Biochemist: The target is a single-stranded DNA-binding protein from Actinomycetes, with this sequence: MTDSITISGFVATTPRHVITEAGLKITSFRLASNQRRFDRQKNQWVDGETNWYTVSTFRQLAENTATSVKKGERVIVTGRVRIRDWTGDEKSGTSIEVEADALGHDLTWGVSIFARRIIERETRPADAQAPEQEEPAAEEQGGDAEQQPLAAAVPF

The starting design is an 82-residue minibinder: SEEERLLAELRAATTHEEQVTWSIKFLNYIVKNPGKARAAQRIHDAAEKHFARVIPKLDNPKEALDDGHIFLTFFSILIRAQ

Computed backbone of the complex, before any changes:
């Protein structure tokens, strides 16, 4: 059983990207999440304690994170959390680790530019799941000669 | 054995660059040897102790962070995924 968490904060280290000899892509960074609170005596928000996390991403998310996220940027991460205590000979510590399922920029703090990533190793295996699921708004590719461009969705 | 070689190389890795190089080598070991989770865990525990000894701020969550935290996290996640 694993715990799920959603956290936000700023990227405190330059993301480290590694590709193993077998081709596994991994990207990790430290995330600082400040627990802001309202200070009634000052009638303003003030900085609180900071929670520190180590965020790790894998496979395609790792590659996309390495090219998209830099130190100092603000992100939202959702994934699985583990707390690992360790004890060495002279030191001990606690590591809060998050294995990300998804990650993106926190638009409360800025803007971002999105580009869709094209995956060249696209395959359509004959898994039992593939035939019954279609993408939302599944418009027929190369549809019938009756292309009906009616009811075109208005871009927002 | 490969475990003994990795442990010997760990003890010799004193600079940041040596620690990074060793860490990547250990990551490859974990991925290539899914049936040796107990050996991988022993090497991970040794790496944790060694990094704690030679990286001055590894136990301080509020200070500048180096690659030691990152690699120890990689090891932990990959070993558990097997």
């Amino acid at each position: 059983m694993t715990d799920s968490i959603t956290i936000s904060g700023f990227v405190a280290t330059t993301p480290r990207h590694v590709i193993t000899e077998a081709g596994l892509k991994i990207t990790s960074f430290r995330l600082a999440s400040n627990q802001r609170r309202f200070d009634r005596q000052k009638n303003q928000w003030v900085d609180g304690e900071t929670n520190w996390y180590t965020v790790s991403t894998f496979r395609q998310l790792a590659e996309n994170t390495a090219t998209s996220v830099k130190k100092g940027e603000r992100v939202i991460v959702t994934g699985r959390v583990r707390i690992r205590d360790w004890t060495g000979d002279e030191k001990s510590g606690t590591s809060i680790e998050v294995e990300a399922d998804a990650l993106g920029h926190d638009l409360t703090w800025g803007v971002s530019i999105f580009a869709r990533r094209i995956i060249e190793r696209e395959t359509r295996p004959a898994d039992a799941q593939a035939p019954e699921q279609e993408e939302p708004a599944a418009e027929e590719q190369g549809g019938d000669a009756e292309q009906q461009p009616l009811a075109a969705a208005v871009p927002f | 054995s490969e475990e003994e070689r990795l442990l010997a190389e760990l003890r010799a890795a004193t600079t940041h660059e040596e620690q990074v190089t060793w860490s990547i080598k250990f990551l490859n070991y974990i991925v290539k040897n899914p049936g040796k989770a107990r050996a991988a865990q022993r090497i991970h525990d040794a790496a944790e102790k060694h990094f704690a000894r030679v990286i001055p701020k590894l136990d301080n969550p509020k200070e500048a962070l180096d690659d030691g935290h990152i690699f120890l996290t990689f090891f932990s996640i990959l070993i558990r995924a097997q």

Where do they meet?

Structural biologist: Mostly on the target's strands. Binder helix 4 lies across them, from Arg16 and Ile26 to Phe58 and Glu97. Helix 3 reaches the target's Arg84 and loop residue Trp86, while helix 2 meets its Glu21. All the structures and effects on binding here come from computation, not experiment.

Biochemist: The first mutant changes His44 to Phe in helix 3 and Leu65 to Glu in helix 4. Does binding get worse or better?

Structural biologist: Much better, by prediction. His44 only grazes the target's Arg84, whereas Phe packs against it. Position 65 trades contact with target Thr13 for a salt bridge to target Lys71, and binder Ser76 gains a hydrogen bond to Glu97. Either edit could be responsible, and both enter the working design.

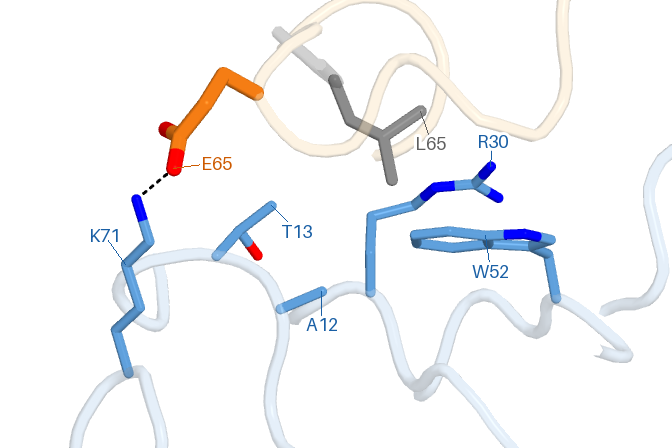
Leu65 to Glu near target Thr13 and Lys71, with the old side chain gray, the new one orange and target residues blue. Dashes in these pictures mark polar contacts in a single prediction; a bond that most other predictions lack is treated as absent in the text.

Biochemist: Does Glu65 to Pro weaken or strengthen the association?

Structural biologist: It weakens it in the model. Proline packs on the target's Arg30 and Trp52, but the bridge to Lys71 goes, as does binder Ile55's backbone hydrogen bond to Lys91. Proline's constrained backbone may sit poorly here. Glu65 stays.

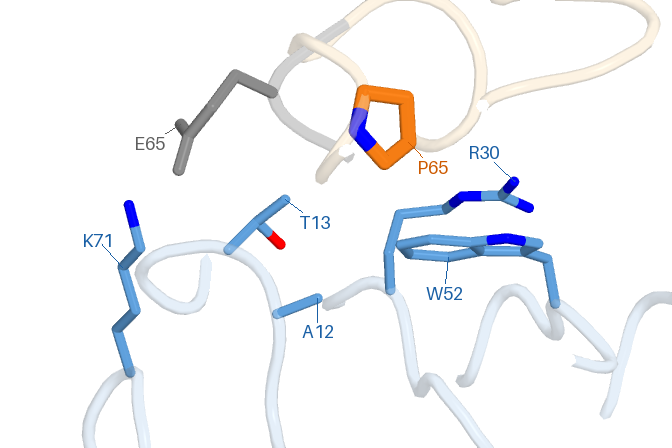
Glu65 to Pro, with target Arg30, Trp52 and Lys71.

Biochemist: With Val20 to Lys in helix 2 and Ile77 to Thr in helix 4, does the binder still hold on as well?

Structural biologist: No, it is predicted to hold far less well, and no reliable pose emerges. Val20 only brushes the target's Arg16, while Ile77 rests on its Phe58 and Glu99. Lysine could repel Arg16, and the smaller, polar threonine could cover Phe58 poorly, but the effects can't be separated. Neither edit is kept.

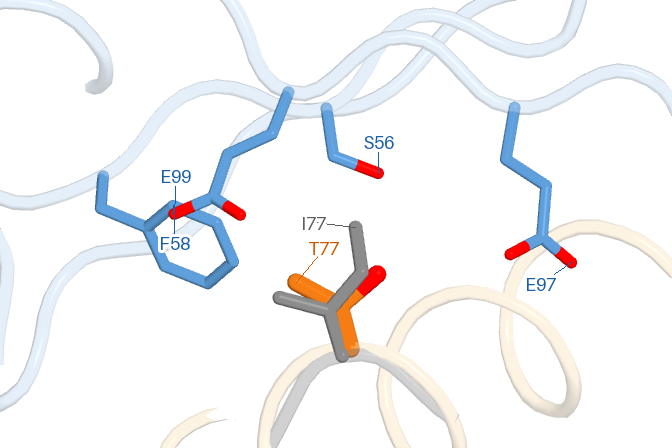
Ile77 to Thr, with target Phe58 and Glu99.

Biochemist: How would you describe the impact of Phe44 to Gly?

Structural biologist: Strongly negative, most likely, and the modelled pose becomes uncertain. Glycine has no side chain to lay against the target's Arg84, and its flexibility may also loosen helix 3. The working design keeps Phe44.

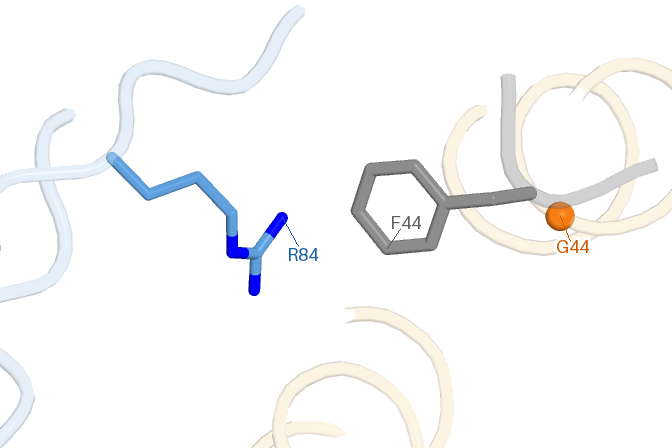
Phe44 to Gly beside target Arg84.

Biochemist: Is binding worse or better with Lys32 to Leu, in helix 2?

Structural biologist: Neither, according to the prediction. Lysine packs against the target's Glu21 and forms a salt bridge with it, while leucine scarcely reaches Glu21 or Ala22. That ion pair seems dispensable, perhaps because water competes for exposed charges. With nothing gained, Lys32 remains.

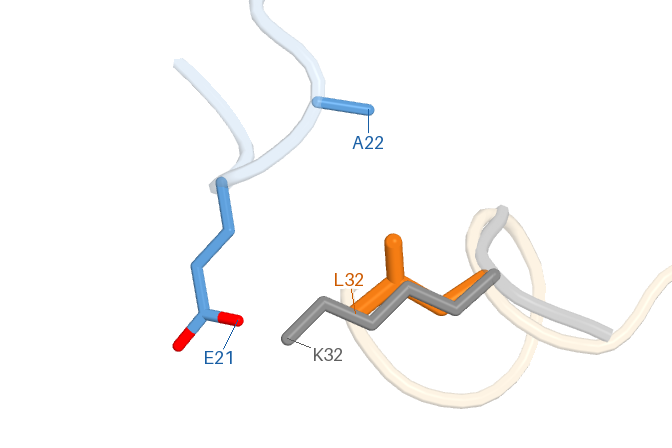
Lys32 to Leu, with target Glu21 and Ala22.

Biochemist: Does Pro61 to Met, in helix 4, weaken or strengthen the association?

Structural biologist: It is expected to weaken it. Proline packs on the target's Trp52 and makes a backbone hydrogen bond to Arg30, but methionine finds no lasting contact. Binder Asp66 picks up Thr13 and Arg30, yet binder Ile55, Leu58 and Glu65 lose contacts. Proline may help position this end of the helix, and it stays.

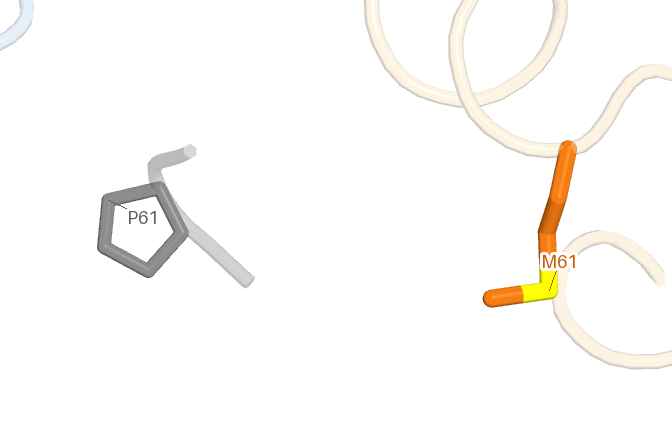
Pro61 to Met, with the old binder laid onto the new pose and no target residue close enough to draw.

Biochemist: Does the binder hold on as well with Asp59 to Glu, in the loop before helix 4?

Structural biologist: No, its predicted hold is weaker. Aspartate packs on the target's Trp86. The longer glutamate does too, and adds packing and a salt bridge with Lys91, so the contacts don't explain the loss. We keep Asp59.

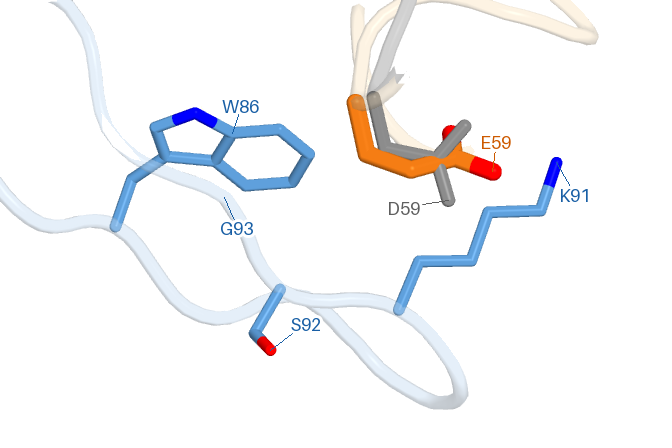
Asp59 to Glu, with target Trp86 and Lys91.

Biochemist: What is the impact of Ile70 to His, in helix 4?

Structural biologist: Negative, most likely. Isoleucine lies against the target's Arg16, Ser28, Phe29 and Arg30. Histidine hydrogen-bonds to Ser28 but leaves Arg16, while binder Leu58 loses Trp86 and Leu78 loses Leu24. A flat, polar ring probably fits this patch less well than a branched hydrocarbon, so Ile70 stays.

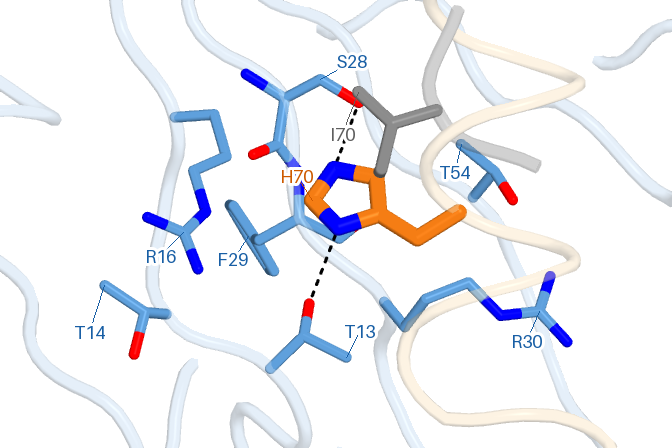
Ile70 to His, with target Arg16, Ser28, Phe29 and Arg30.

Biochemist: Does Gly68 to Ala, in the same helix, make binding worse or better?

Structural biologist: Much better, in the model. Glycine has no stable contact, whereas alanine's methyl group meets the target's Trp86. Binder Val20 gains Arg16, and Asp66 gains Thr13 and Arg30, though Ile55, Leu58 and Pro61 give up contacts. Alanine generally steadies helices, which may help the binder settle in this setting. It joins the working design.

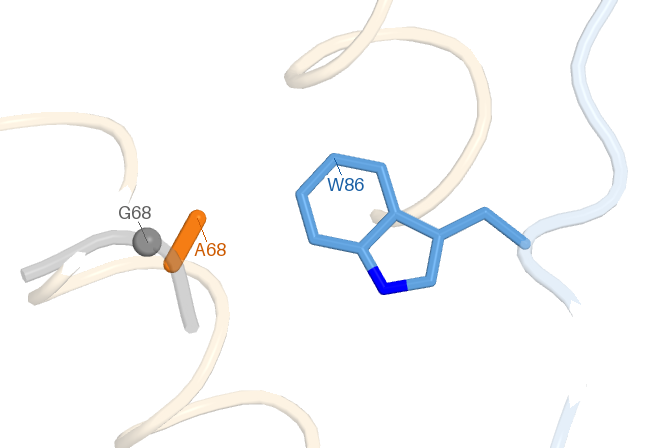
Gly68 to Ala beside target Trp86.

Biochemist: Do Asp66 to Glu and Ser76 to Ala, both in helix 4, together weaken or strengthen the association?

Structural biologist: They weaken it greatly, by prediction. Glu66 keeps the salt bridge to the target's Arg30 but no longer packs on it. Ala76 lacks the hydroxyl with which serine hydrogen-bonds to target Arg82 and Glu97. Binder Ala68 and His69 also come off Trp86. Either edit could be the cause, and both are dropped.

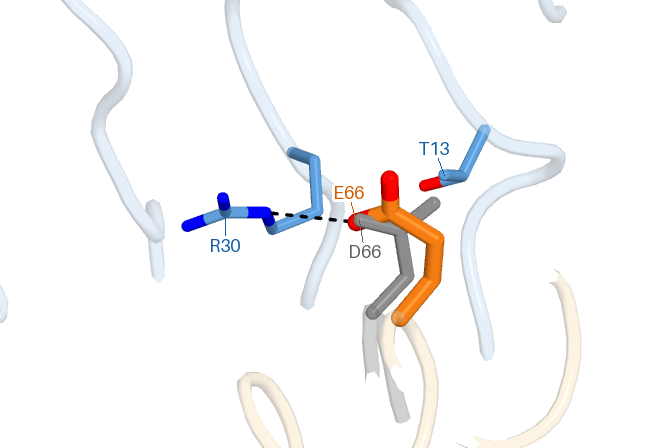
Asp66 to Glu, with target Thr13 and Arg30.

Biochemist: With Leu27 to Ser in helix 2 and Leu72 to Trp in helix 4, does it still hold on as well?

Structural biologist: No, the computed hold is far weaker. Serine loses leucine's faint touch on the target's Val18. Trp72 packs on target Trp86 as leucine does, but binder Ala68 and His69 lose that ring, and Phe74 loses Ser28. Tryptophan might crowd its neighbours, or serine might loosen the binder's own packing. Both leucines stay.

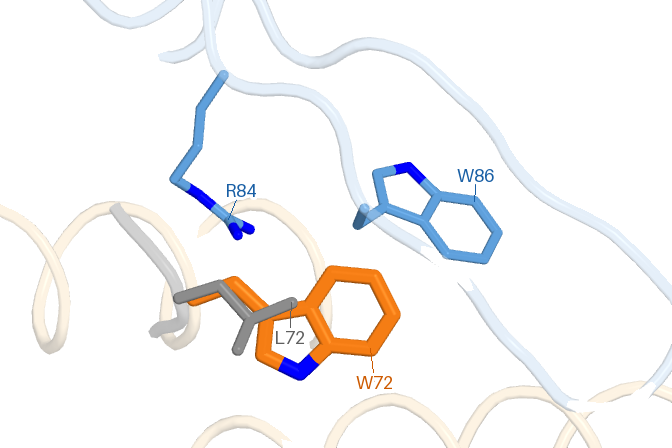
Leu72 to Trp, with target Arg84 and Trp86.

Biochemist: How would you describe the impact of Phe74 to Met, in helix 4?

Structural biologist: Positive, most likely. Phenylalanine touches the target's Ile26, Ser28 and Ser56, and methionine keeps only Ile26. Binder Val20, Ala68 and Ile70 also shed contacts, Ala68 its touch on Trp86. The contacts don't account for the gain, though a flexible chain may fit more easily than a rigid ring. Met74 is carried forward.

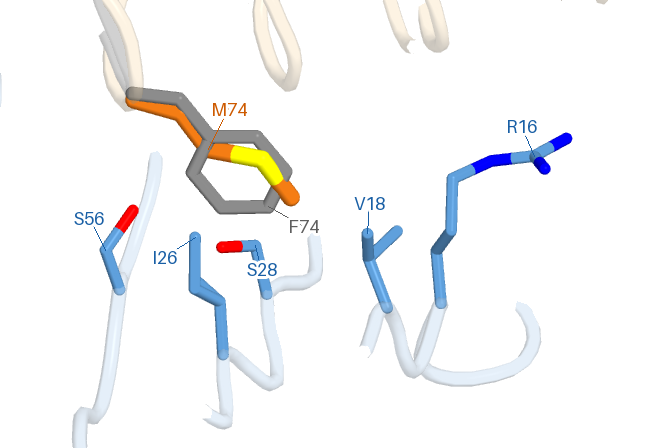
Phe74 to Met, with target Ile26, Ser28 and Ser56.

Biochemist: And does Met74 to Arg make binding worse or better?

Structural biologist: Most likely neither. Arginine still packs on the target's Ile26, reaches Val18, and hydrogen-bonds to Ser28 and the backbone of Arg16. Binder Asp67 and Ile70 gain contacts, while Phe71 loses Arg16. The cost of taking a charge out of water may offset the new bonds. Met74 stays.

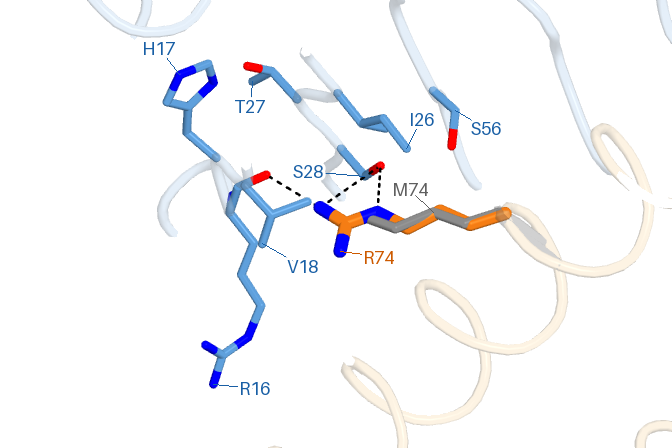
Met74 to Arg, with target Arg16, Val18, Ile26 and Ser28.

Biochemist: Does His69 to Met, also in helix 4, weaken or strengthen the association?

Structural biologist: It does neither in the prediction. Both side chains lie on the target's Arg30, and methionine exchanges Trp86 for Ser95. That looks like an even trade, so the working design retains His69.

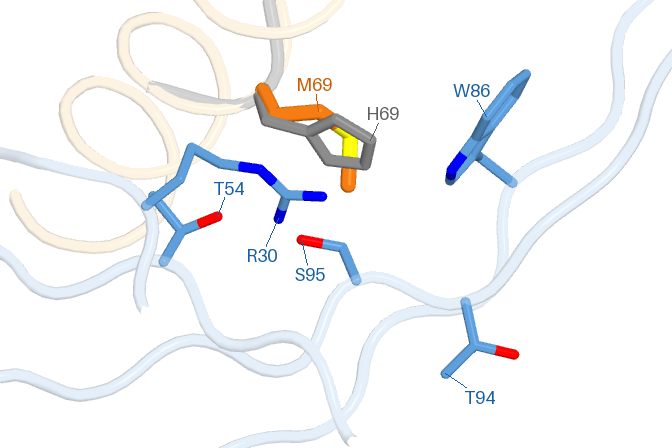
His69 to Met, with target Arg30, Trp86 and Ser95.

Biochemist: Does the binder hold on as well with Phe44 to Glu?

Structural biologist: Yes, about as well, by computation. Glutamate keeps the packing on the target's Arg84 and adds a salt bridge, while binder Glu48, Ala68 and His69 make new contacts. Given the glycine result, this position seems to need a side chain that lies against Arg84, though not necessarily a ring. Phe44 remains.

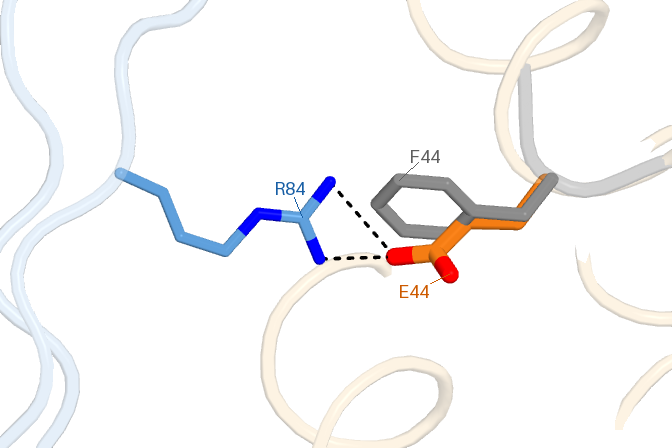
Phe44 to Glu beside target Arg84.

Biochemist: What is the impact of Glu65 to Arg together with Ala68 to Gly?

Structural biologist: Negligible, most likely. By now neither Glu65 nor Ala68 keeps a steady target contact. Arg65 comes near the like-charged Lys91 of the target, and Gly68 makes no lasting contact. Alanine's earlier benefit may depend on its surroundings, or the edits may offset each other. Neither is adopted.

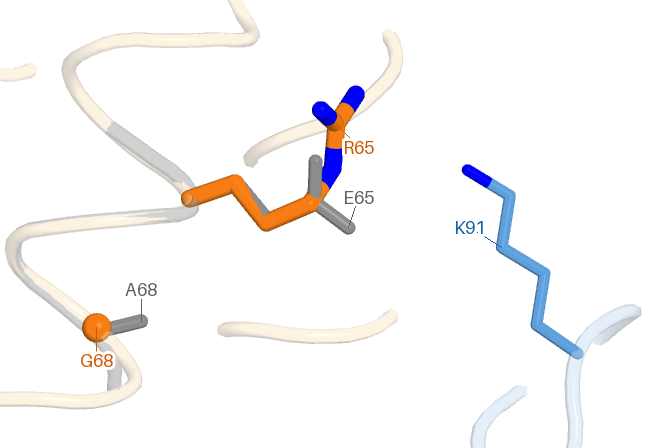
Glu65 to Arg and Ala68 to Gly, with target Lys91.

Biochemist: Which design comes out best overall?

Structural biologist: The one carrying His44 to Phe, Leu65 to Glu, Gly68 to Ala and Phe74 to Met. It is predicted to bind far better than the start, with a confidently modelled interface. Its sequence is: SEEERLLAELRAATTHEEQVTWSIKFLNYIVKNPGKARAAQRIFDAAEKHFARVIPKLDNPKEAEDDAHIFLTMFSILIRAQ

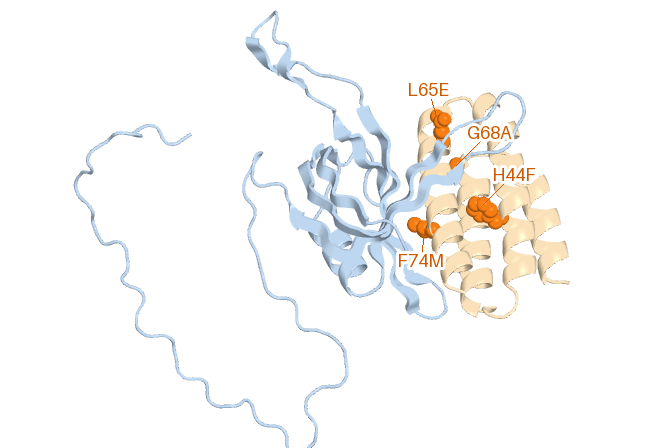
The whole final complex, with the target pale blue, the binder pale orange and side chains that differ from the start as orange spheres.

Biochemist: So what does this target want from a binder?

Structural biologist: The predictions favor a helix laid across its strands, with nonpolar side chains along the contact face: binder Ile70 on Phe29 and Arg30, Met74 on Ile26, and Ile77 and Leu78 on Phe58. Polar partners flank them, with binder Asp66 at Arg30, Asp67 at Arg16 and Ser76 at Glu97, though none is tested alone. Binder position 44 suits Phe or Glu against Arg84, and position 74 takes Arg as readily as Met. Ala is favored at 68, at least in the setting where it first appears, while 32 and 69 tolerate the swaps tried.

The predictions argue against Gly at 44, Glu at 59, Met in place of Pro61, Pro at 65 and His at 70. They also disfavor the pairs Lys20 with Thr77, Glu66 with Ala76, and Ser27 with Trp72. An extra salt bridge or hydrogen bond is not enough by itself to improve predicted binding here, so the fit of the side chain appears to matter more.